Target, a cold shock domain-containing protein from a Deltaproteobacteria bacterium: MPAGPKSKGKIKKMVRDRGFGFIRGDDGKEVFFHRSGLNAGEYDVLNEGDIVEYIVQEGPRGARAEHVRHATAESATA

Starting antibody Fv: VH: QVQLVQSGAEVKKPGSSVKVSCKASGGNFNNLEISWVRQAPGQGLEWMGGIIVRYDVANYAQKFQGRVTITADESSAYMELSSLRSEDTAVYYCATIPLKREFGALDYWGQGTLVTVSS VL: DIQMTQSPSTLSASVGDRVTITCRASQNINTSLAWYQQKPGKAPNLLIYKASNLWTGVPSRFSGSGSGTEFTLTISSLQPDDLATYYCQQSYNGKTFGQGTKVEVK

This is the structural model for those sequences.
């Protein structure tokens, strides 16, 4: 079970040469994510436009997303 | 463009720690990724780890996991290496990539900091 | 971590020679590969990014090629100023440098 409240959004951009990307959350906020906040192999199956779930962590100068994964069929249609 | 200025040379005893600083100017520090790369005398380049400053996301090479800590404040990045051994004698560089860049090459380098570990 | 292996470790060539340095990744890194030149006593300089793109101000005698696991840096006509050590570096997951290739000019 992931810790904290889940958020949902769409992957806006991936910068594969550097292992990170950005999500446009359903709340309209852009959130950064990095390969190091995911399990091995999870980054490589994500694509721009994918609907994802994630947990937001606040940082000193911006929020980041952790545990980014494809939304389930129920979550994606909600 | 971005300029990186590192702290001065250090002489350390085995078992101690060293913290090298890397001050950035001429750009928006918050928009940088800072890597730390070392080079022992006569040896090759060795990436130690890096930090994406805006989000406080650090990652480390496997070899240094557990001994290195990379942090940043408003204008500087820091690399702290603990449990020093003579094999850690090297020049330590900081180098950067702007966060907006879509490739991972290191295009701005600091002048290097010599750390000598001897009894 | 992704291992990067360069060959040769050292090479000696005459001015005007075509020089080829290879770099092999332990896994597919697509084109996430850079090449650097380092002269004694100085920080490295970027030569090539994304496997084949020449960095600003780098002479056109330098070129890079490859994708996946095999990469090549070529100097089409070696000059005396090219005396240096050359490194490849992957950025696909973390960063890893190759061990370096020292180029000596006869």
């Amino acid at each position: 079970m992931p810790a904290g409240p889940k958020s949902k959004g769409k992957i806006k951009k991936m910068v594969r040469d550097r292992g990170f990307g950005f999500i446009r959350g359903d709340d309209g906020k852009e959130v950064f994510f990095h390969r190091s906040g995911l399990n091995a192999g999870e980054y490589d199956v994500l694509n721009e436009g994918d609907i994802v779930e994630y947990i937001v962590q606040e940082g000193p100068r911006g929020a980041r997303a952790e545990h980014v994964r494809h939304a389930t069929a129920e979550s994606a249609t909600a | 463009q971005v300029q990186l200025v590192q702290s001065g040379a250090e002489v350390k005893k085995p078992g101690s720690s060293v913290k090298v600083s890397c001050k950035a100017s001429g750009g928006n520090f918050n928009n940088l990724e800072i890597s730390w790369v070392r080079q022992a005398p006569g040896q090759g380049l060795e990436w130690m780890g890096g930090i994406i400053v805006r989000y406080d996301v650090a990652n480390y090479a496997q070899k240094f996991q557990g001994r290195v800590t990379i942090t940043a404040d408003e204008s500087s990045a820091y690399m702290e290496l603990s449990s020093l051994r003579s094999e850690d004698t090297a020049v330590y560089y900081c180098a950067t990539i702007p966060l907006k860049r879509e490739f991972g090459a290191l295009d701005y380098w600091g002048q290097g900091t010599l750390v000598t570990v001897s009894s | 971590d992704i291992q990067m292996t360069q060959s040769p470790s050292t090479l000696s060539a005459s001015v005007g020679d075509r020089v080829t340095i290879t770099c092999r990744a332990s896994q597919n890194i697509n084109t996430s590969l850079a090449w650097y030149q380092q002269k004694p006593g100085k920080a490295p300089n970027l030569l090539i990014y994304k496997a084949s793109n020449l960095w600003t101000g780098v002479p056109s005698r330098f070129s890079g090629s490859g994708s996946g696991t095999e990469f090549t840096l070529t100097i089409s006509s070696l000059q005396p100023d090219d005396l240096a050590t050359y490194y490849c570096q992957q950025s696909y997951n973390g960063k890893t440098f190759g061990q370096g290739t020292k180029v000596e000019v006869k």

The site spans target strands bearing K13, V15, F20, F22, F32, H34 and R64, and loops bearing R16, D17, R18, R35, S36, R61 and G62. It thus combines aromatic side chains with many positive charges. Antibody residues are marked VH or VL and numbered sequentially along each chain; unmarked residues belong to the target.

All structures and binding outcomes here are computed predictions, not experimental measurements. Each variant is built on, and compared with, the best design so far, called the reference.

## Variant 1: VH I97N

VH I97, in CDR-H3, packs against R18. Mutating it to asparagine gives a better predicted binder, which becomes the reference. VH N97 keeps the packing and adds a hydrogen bond to R18 involving the backbone, while VL K50 comes to rest against D17. A polar residue probably suits this charged loop better than a hydrocarbon does.

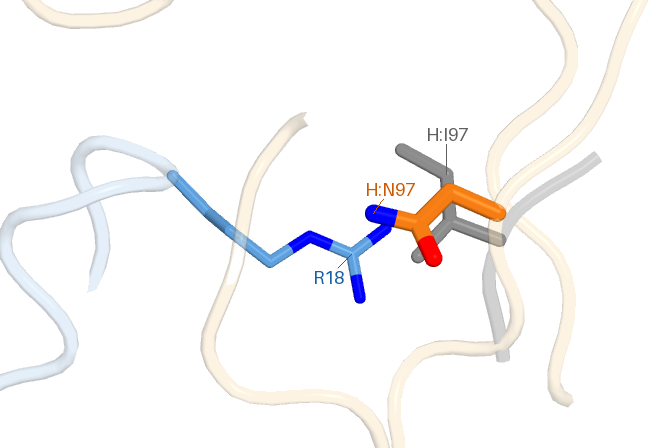
VH I97N beside R18, with the old side chain gray, the new one orange and target residues blue. Throughout, dashed lines are the polar contacts of just the one model drawn; the discussion ignores those that don't recur across predictions.

## Variant 2: VH F103W

VH F103, in CDR-H3, only grazes D17 and R18. For predicted binding, VH F103W is neutral, and the reference stands. Tryptophan is equally peripheral, and packing of VL K50 on D17 and VL Y92 on D44 lapses. The position appears to have room for a larger aromatic ring.

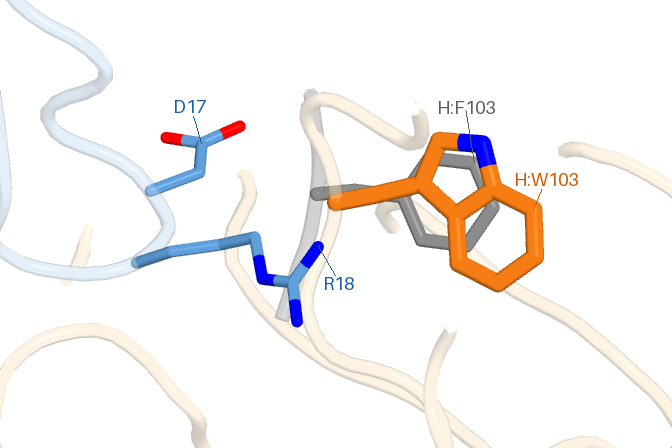
VH F103W near D17 and R18.

## Variant 3: VH F103Q

The same phenylalanine, at the fringe of D17 and R18, becomes glutamine. Relative to the reference, this makes the Fv a far poorer predicted binder, with no reliable placement on the target. Since the ring contributes so little direct contact, its role may be to support CDR-H3.

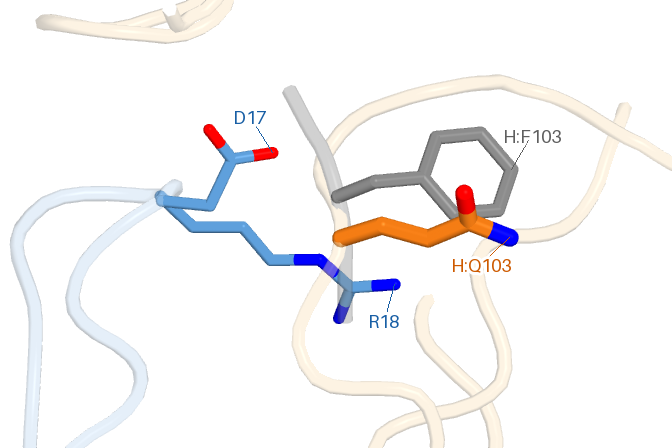
VH F103Q near D17 and R18.

## Variant 4: VH R101I

VH R101, in CDR-H3, forms a backbone hydrogen bond with R18. Isoleucine here gives a much worse predicted binder. The hydrogen bond survives, so the contacts do not explain the loss; a β-branched, hydrophobic residue may disturb the loop.

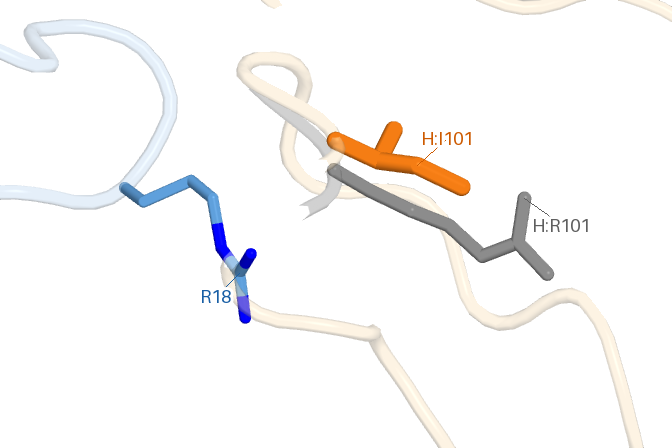
VH R101I beside R18.

## Variant 5: VL Y92R

VL Y92, in CDR-L3, packs on and hydrogen-bonds to D44, and has a backbone hydrogen bond with R35. For predicted binding, VL Y92R is beneficial, and it is carried forward. Arginine keeps the R35 bond but trades D44 for packing on R16. That brings like charges together, so the gain has no obvious explanation in the contacts.

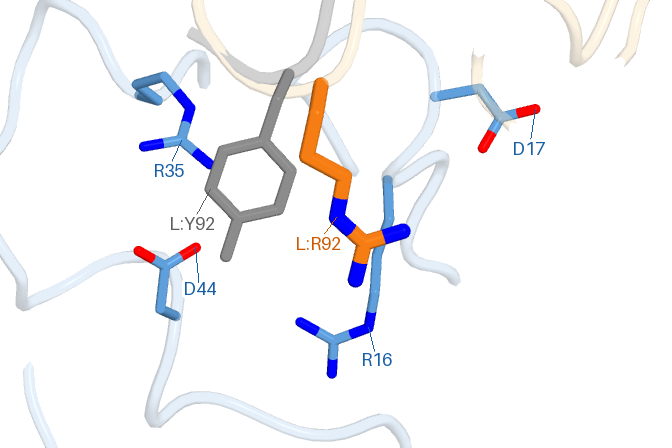
VL Y92R among R16, D17, R35 and D44.

## Variant 6: VH N30R and VH E102D

VH N30, in CDR-H1, lies at the edge of R61 in this reference, while VH E102, in CDR-H3, forms a salt bridge with K13 and packs on V15. Changing them to arginine and aspartate makes the Fv a far poorer predicted binder, and its pose becomes uncertain. Arginine might repel R61, or aspartate might fall short of K13; the two effects cannot be separated.

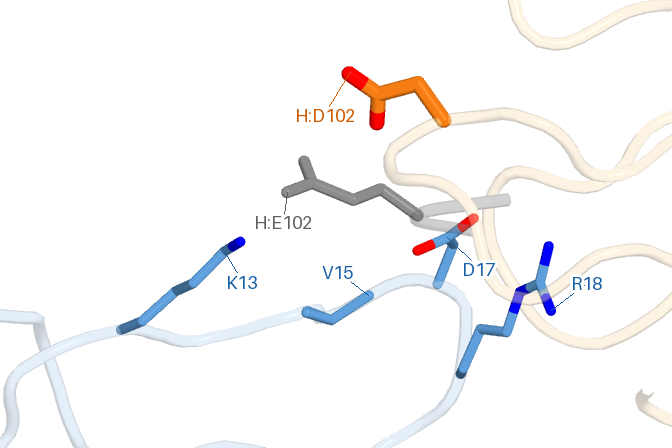
VH E102D with K13, V15, D17 and R18.

## Variant 7: VH E33D

VH E33, in CDR-H1, forms a salt bridge with R18. Shortening it to aspartate gives a worse predicted binder. The bridge persists, but VL S32 no longer packs on D17. A shorter acid may hold the target loop in a less favorable position.

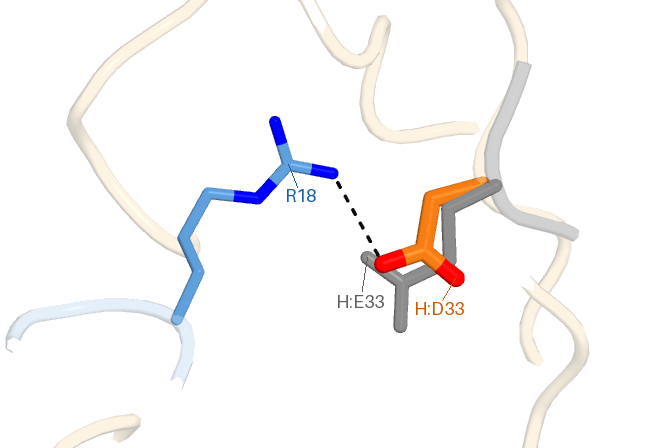
VH E33D beside R18.

## Variant 8: VH F103L

Leucine replaces VH F103, which only brushes D17 and R18. For predicted binding, the mutation is strongly detrimental, and no dependable pose emerges. Together with the glutamine and tryptophan results, this suggests that the position needs an aromatic ring and that hydrophobicity is not enough.

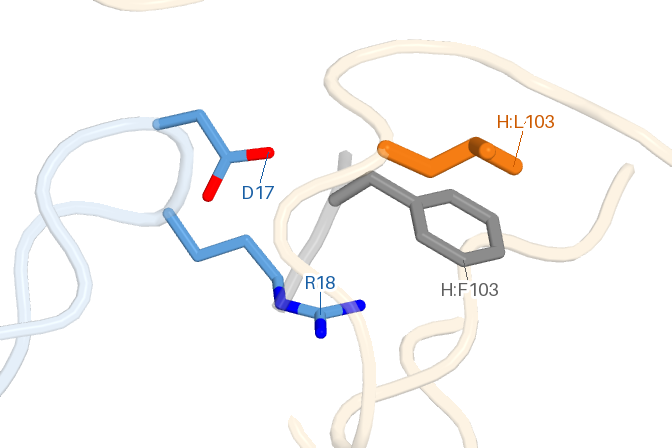
VH F103L near D17 and R18.

## Variant 9: VH Y55G

VH Y55, in CDR-H2, packs on F32 and has a backbone hydrogen bond with R64. Relative to the reference, VH Y55G makes the Fv a much poorer predicted binder. The R64 bond remains, but the F32 packing disappears.

Contacts also shift elsewhere: VH R54 meets F22, VH D73 bonds to R61 and VH N97 gains a bond to R18, while VH N59, VH L99 and VL S32 lose contacts with H34, R18 and D17, respectively. Removing the ring probably both uncovers F32 and loosens the loop.

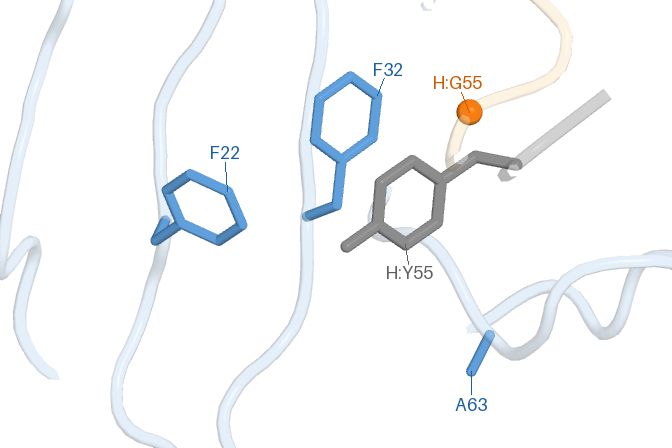
VH Y55G with F22, F32 and A63.

## Variant 10: VH I52F and VH V53Y

In CDR-H2, VH I52 packs on F32, and VH V53 makes only glancing contact with R61. Replacing them with phenylalanine and tyrosine gives a better predicted binder, the new reference. VH F52 packs on F20, F32 and H34, and VH Y53 lies against R61 with a backbone hydrogen bond. VH D56 gains a backbone bond with R64, although VH E102 loses its packing on V15 and VL R92 its packing on R16.

Rings plausibly cover the aromatic patch more fully and offer arginine a flat surface, but the credit belongs to the pair.

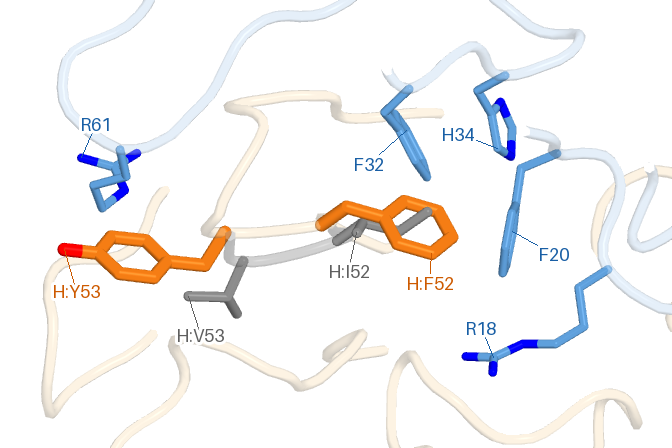
VH I52F and VH V53Y with R18, F20, F32, H34 and R61.

## Variant 11: VH F103Y

VH F103, still marginal to D17 and R18, gains a hydroxyl. For predicted binding, VH F103Y is detrimental. Tyrosine makes the same faint contacts; VH E102 regains V15, and VL R92 approaches the like-charged R35. The ring may be acceptable while its hydroxyl is awkward to accommodate.

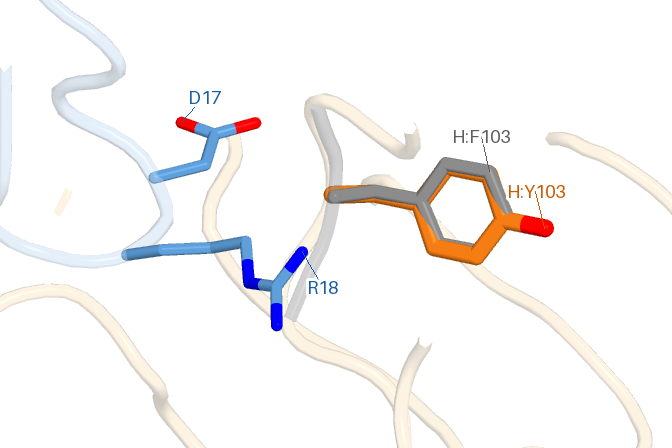
VH F103Y near D17 and R18.

## Variant 12: VH Y53V and VH A58G

VH Y53 packs on R61, and VH A58, also in CDR-H2, skims S36. Mutating them to valine and glycine makes the Fv a poorer predicted binder than the reference. Valine keeps the backbone bond with R61 but loses the packing, and glycine stays peripheral. Added contacts with S36, R18 and V15 do not compensate. The missing ring, glycine's flexibility or both could be responsible.

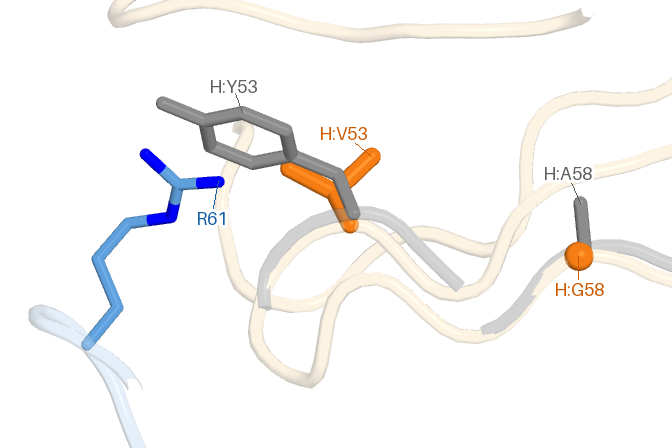
VH Y53V and VH A58G, with R61.

## Variant 13: VH A58K and VH F103Y

VH A58 is barely in reach of S36, as VH F103 is of D17 and R18. Lysine and tyrosine at these positions give a worse predicted binder, with essentially unchanged contacts. Because VH F103Y is unfavorable alone, the pair says little about lysine.

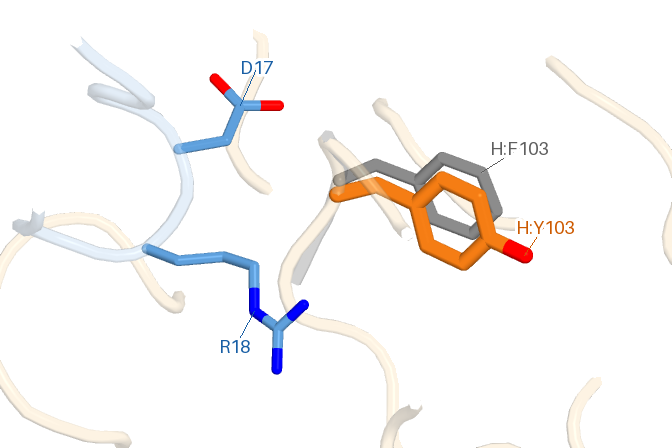
VH F103Y near D17 and R18.

## Variant 14: VH Y55I and VH V57H

VH Y55 packs on F32 and G62 and has its backbone bond with R64; nearby VH V57 packs on F32, H34 and R64. For predicted binding, VH Y55I with VH V57H is strongly detrimental, leaving the pose unresolved. Either change could spoil the fit over F32, one by removing a ring and the other by adding polar bulk.

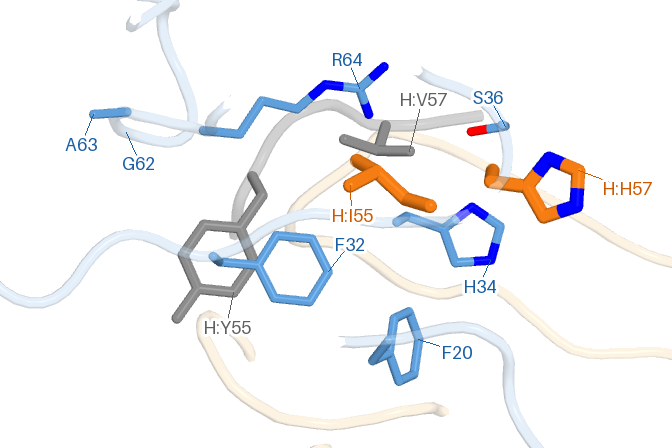
VH Y55I and VH V57H with F20, F32, H34, S36, G62, A63 and R64.

## Variant 15: VL S91V

VL S91, in CDR-L3, hydrogen-bonds to the backbone of D17. Relative to the reference, VL S91V makes the Fv a poorer predicted binder. Valine scarcely reaches D17 and R18, and VL R92 moves near the positive R35. Loss of the serine hydroxyl, and its bond, is the likely cause.

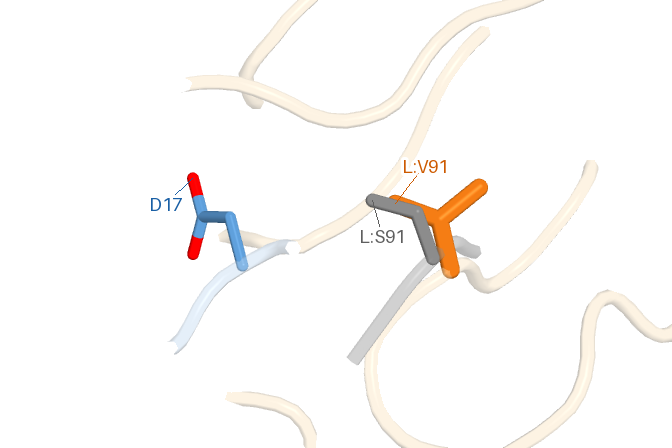
VL S91V beside D17.

## Variant 16: VH A58K

VH A58, on the margin of S36, now changes alone. Lysine gives a worse predicted binder while remaining just as peripheral. The contacts offer no explanation, though extra positive charge may be unwelcome near so basic a site.

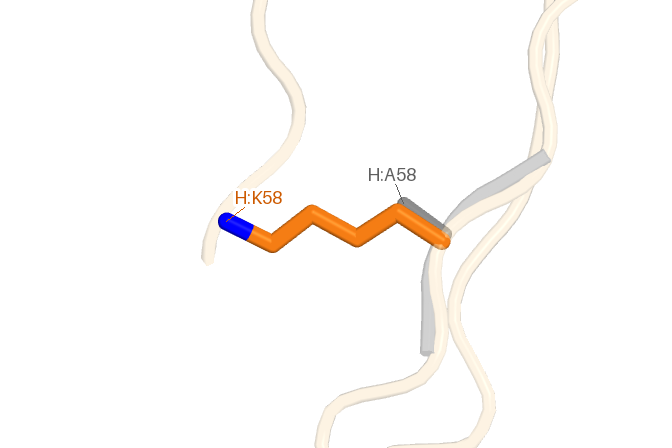
VH A58K, with no target residue close enough to be drawn.

## Variant 17: VH L106F

VH L106, in CDR-H3, has no persistent contact with the target. For predicted binding, VH L106F is strongly detrimental, and the Fv cannot be placed reliably. The effect is presumably indirect, perhaps crowding at the base of the loop.

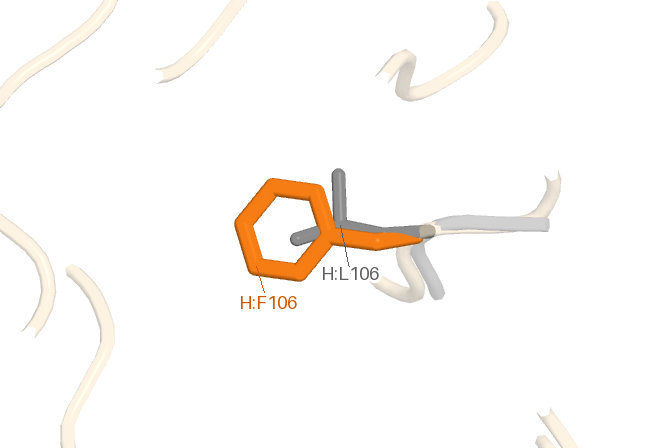
VH L106F laid onto the reference pose, with no target residue close enough to be drawn.

## Variant 18: VH E102L

VH E102 packs against K13 and forms a salt bridge with it. Relative to the reference, VH E102L makes the Fv a far poorer predicted binder, without a credible pose. Leucine cannot pair with the lysine's charge, which suggests that this bridge is an important anchor.

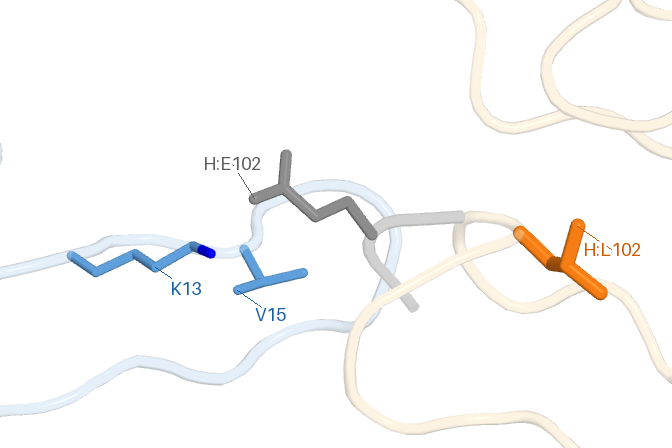
VH E102L laid onto the reference pose, with K13 and V15.

## The resulting design

The best design is variant 10, which carries VH I52F, VH V53Y, VH I97N and VL Y92R. It is predicted to bind far better than the starting Fv, and its interface is modelled with confidence.

Final sequence: VH: QVQLVQSGAEVKKPGSSVKVSCKASGGNFNNLEISWVRQAPGQGLEWMGGIFYRYDVANYAQKFQGRVTITADESSAYMELSSLRSEDTAVYYCATNPLKREFGALDYWGQGTLVTVSS VL: DIQMTQSPSTLSASVGDRVTITCRASQNINTSLAWYQQKPGKAPNLLIYKASNLWTGVPSRFSGSGSGTEFTLTISSLQPDDLATYYCQQSRNGKTFGQGTKVEVK

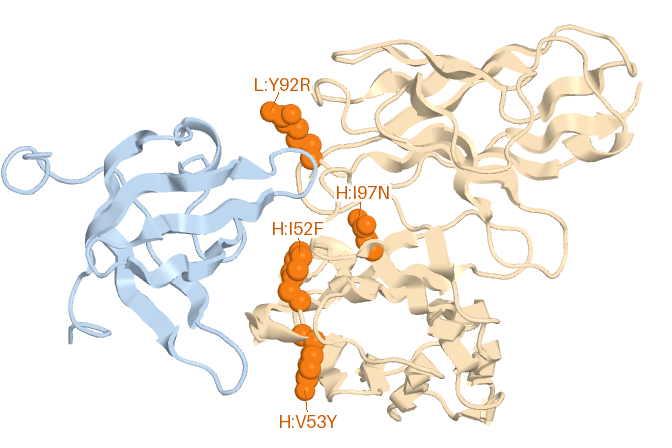
The final complex, with the target pale blue, the Fv pale orange and the side chains that differ from the start as orange spheres.

## What the target wants

The predictions favor aromatic and hydrophobic cover for F20, F32 and H34, supplied by VH F52, VH Y55 and VH V57, with VH Y53 against R61. The charged region calls for polar partners: glutamates at VH 33 and VH 102 for R18 and K13, asparagine at VH 97 among the CDR-H3 backbone bonds to R18, and serine at VL 91 for the D17 backbone. Arginine is preferred to tyrosine at VL 92, for unclear reasons.

Positions with little side-chain contact matter too. The predictions favor keeping VH R101, VH L106 and VH A58, with phenylalanine or tryptophan at VH 103. They argue against shortening VH E33, removing the charge of VH E102 or the ring of VH Y55, and placing glutamine, leucine or tyrosine at VH 103.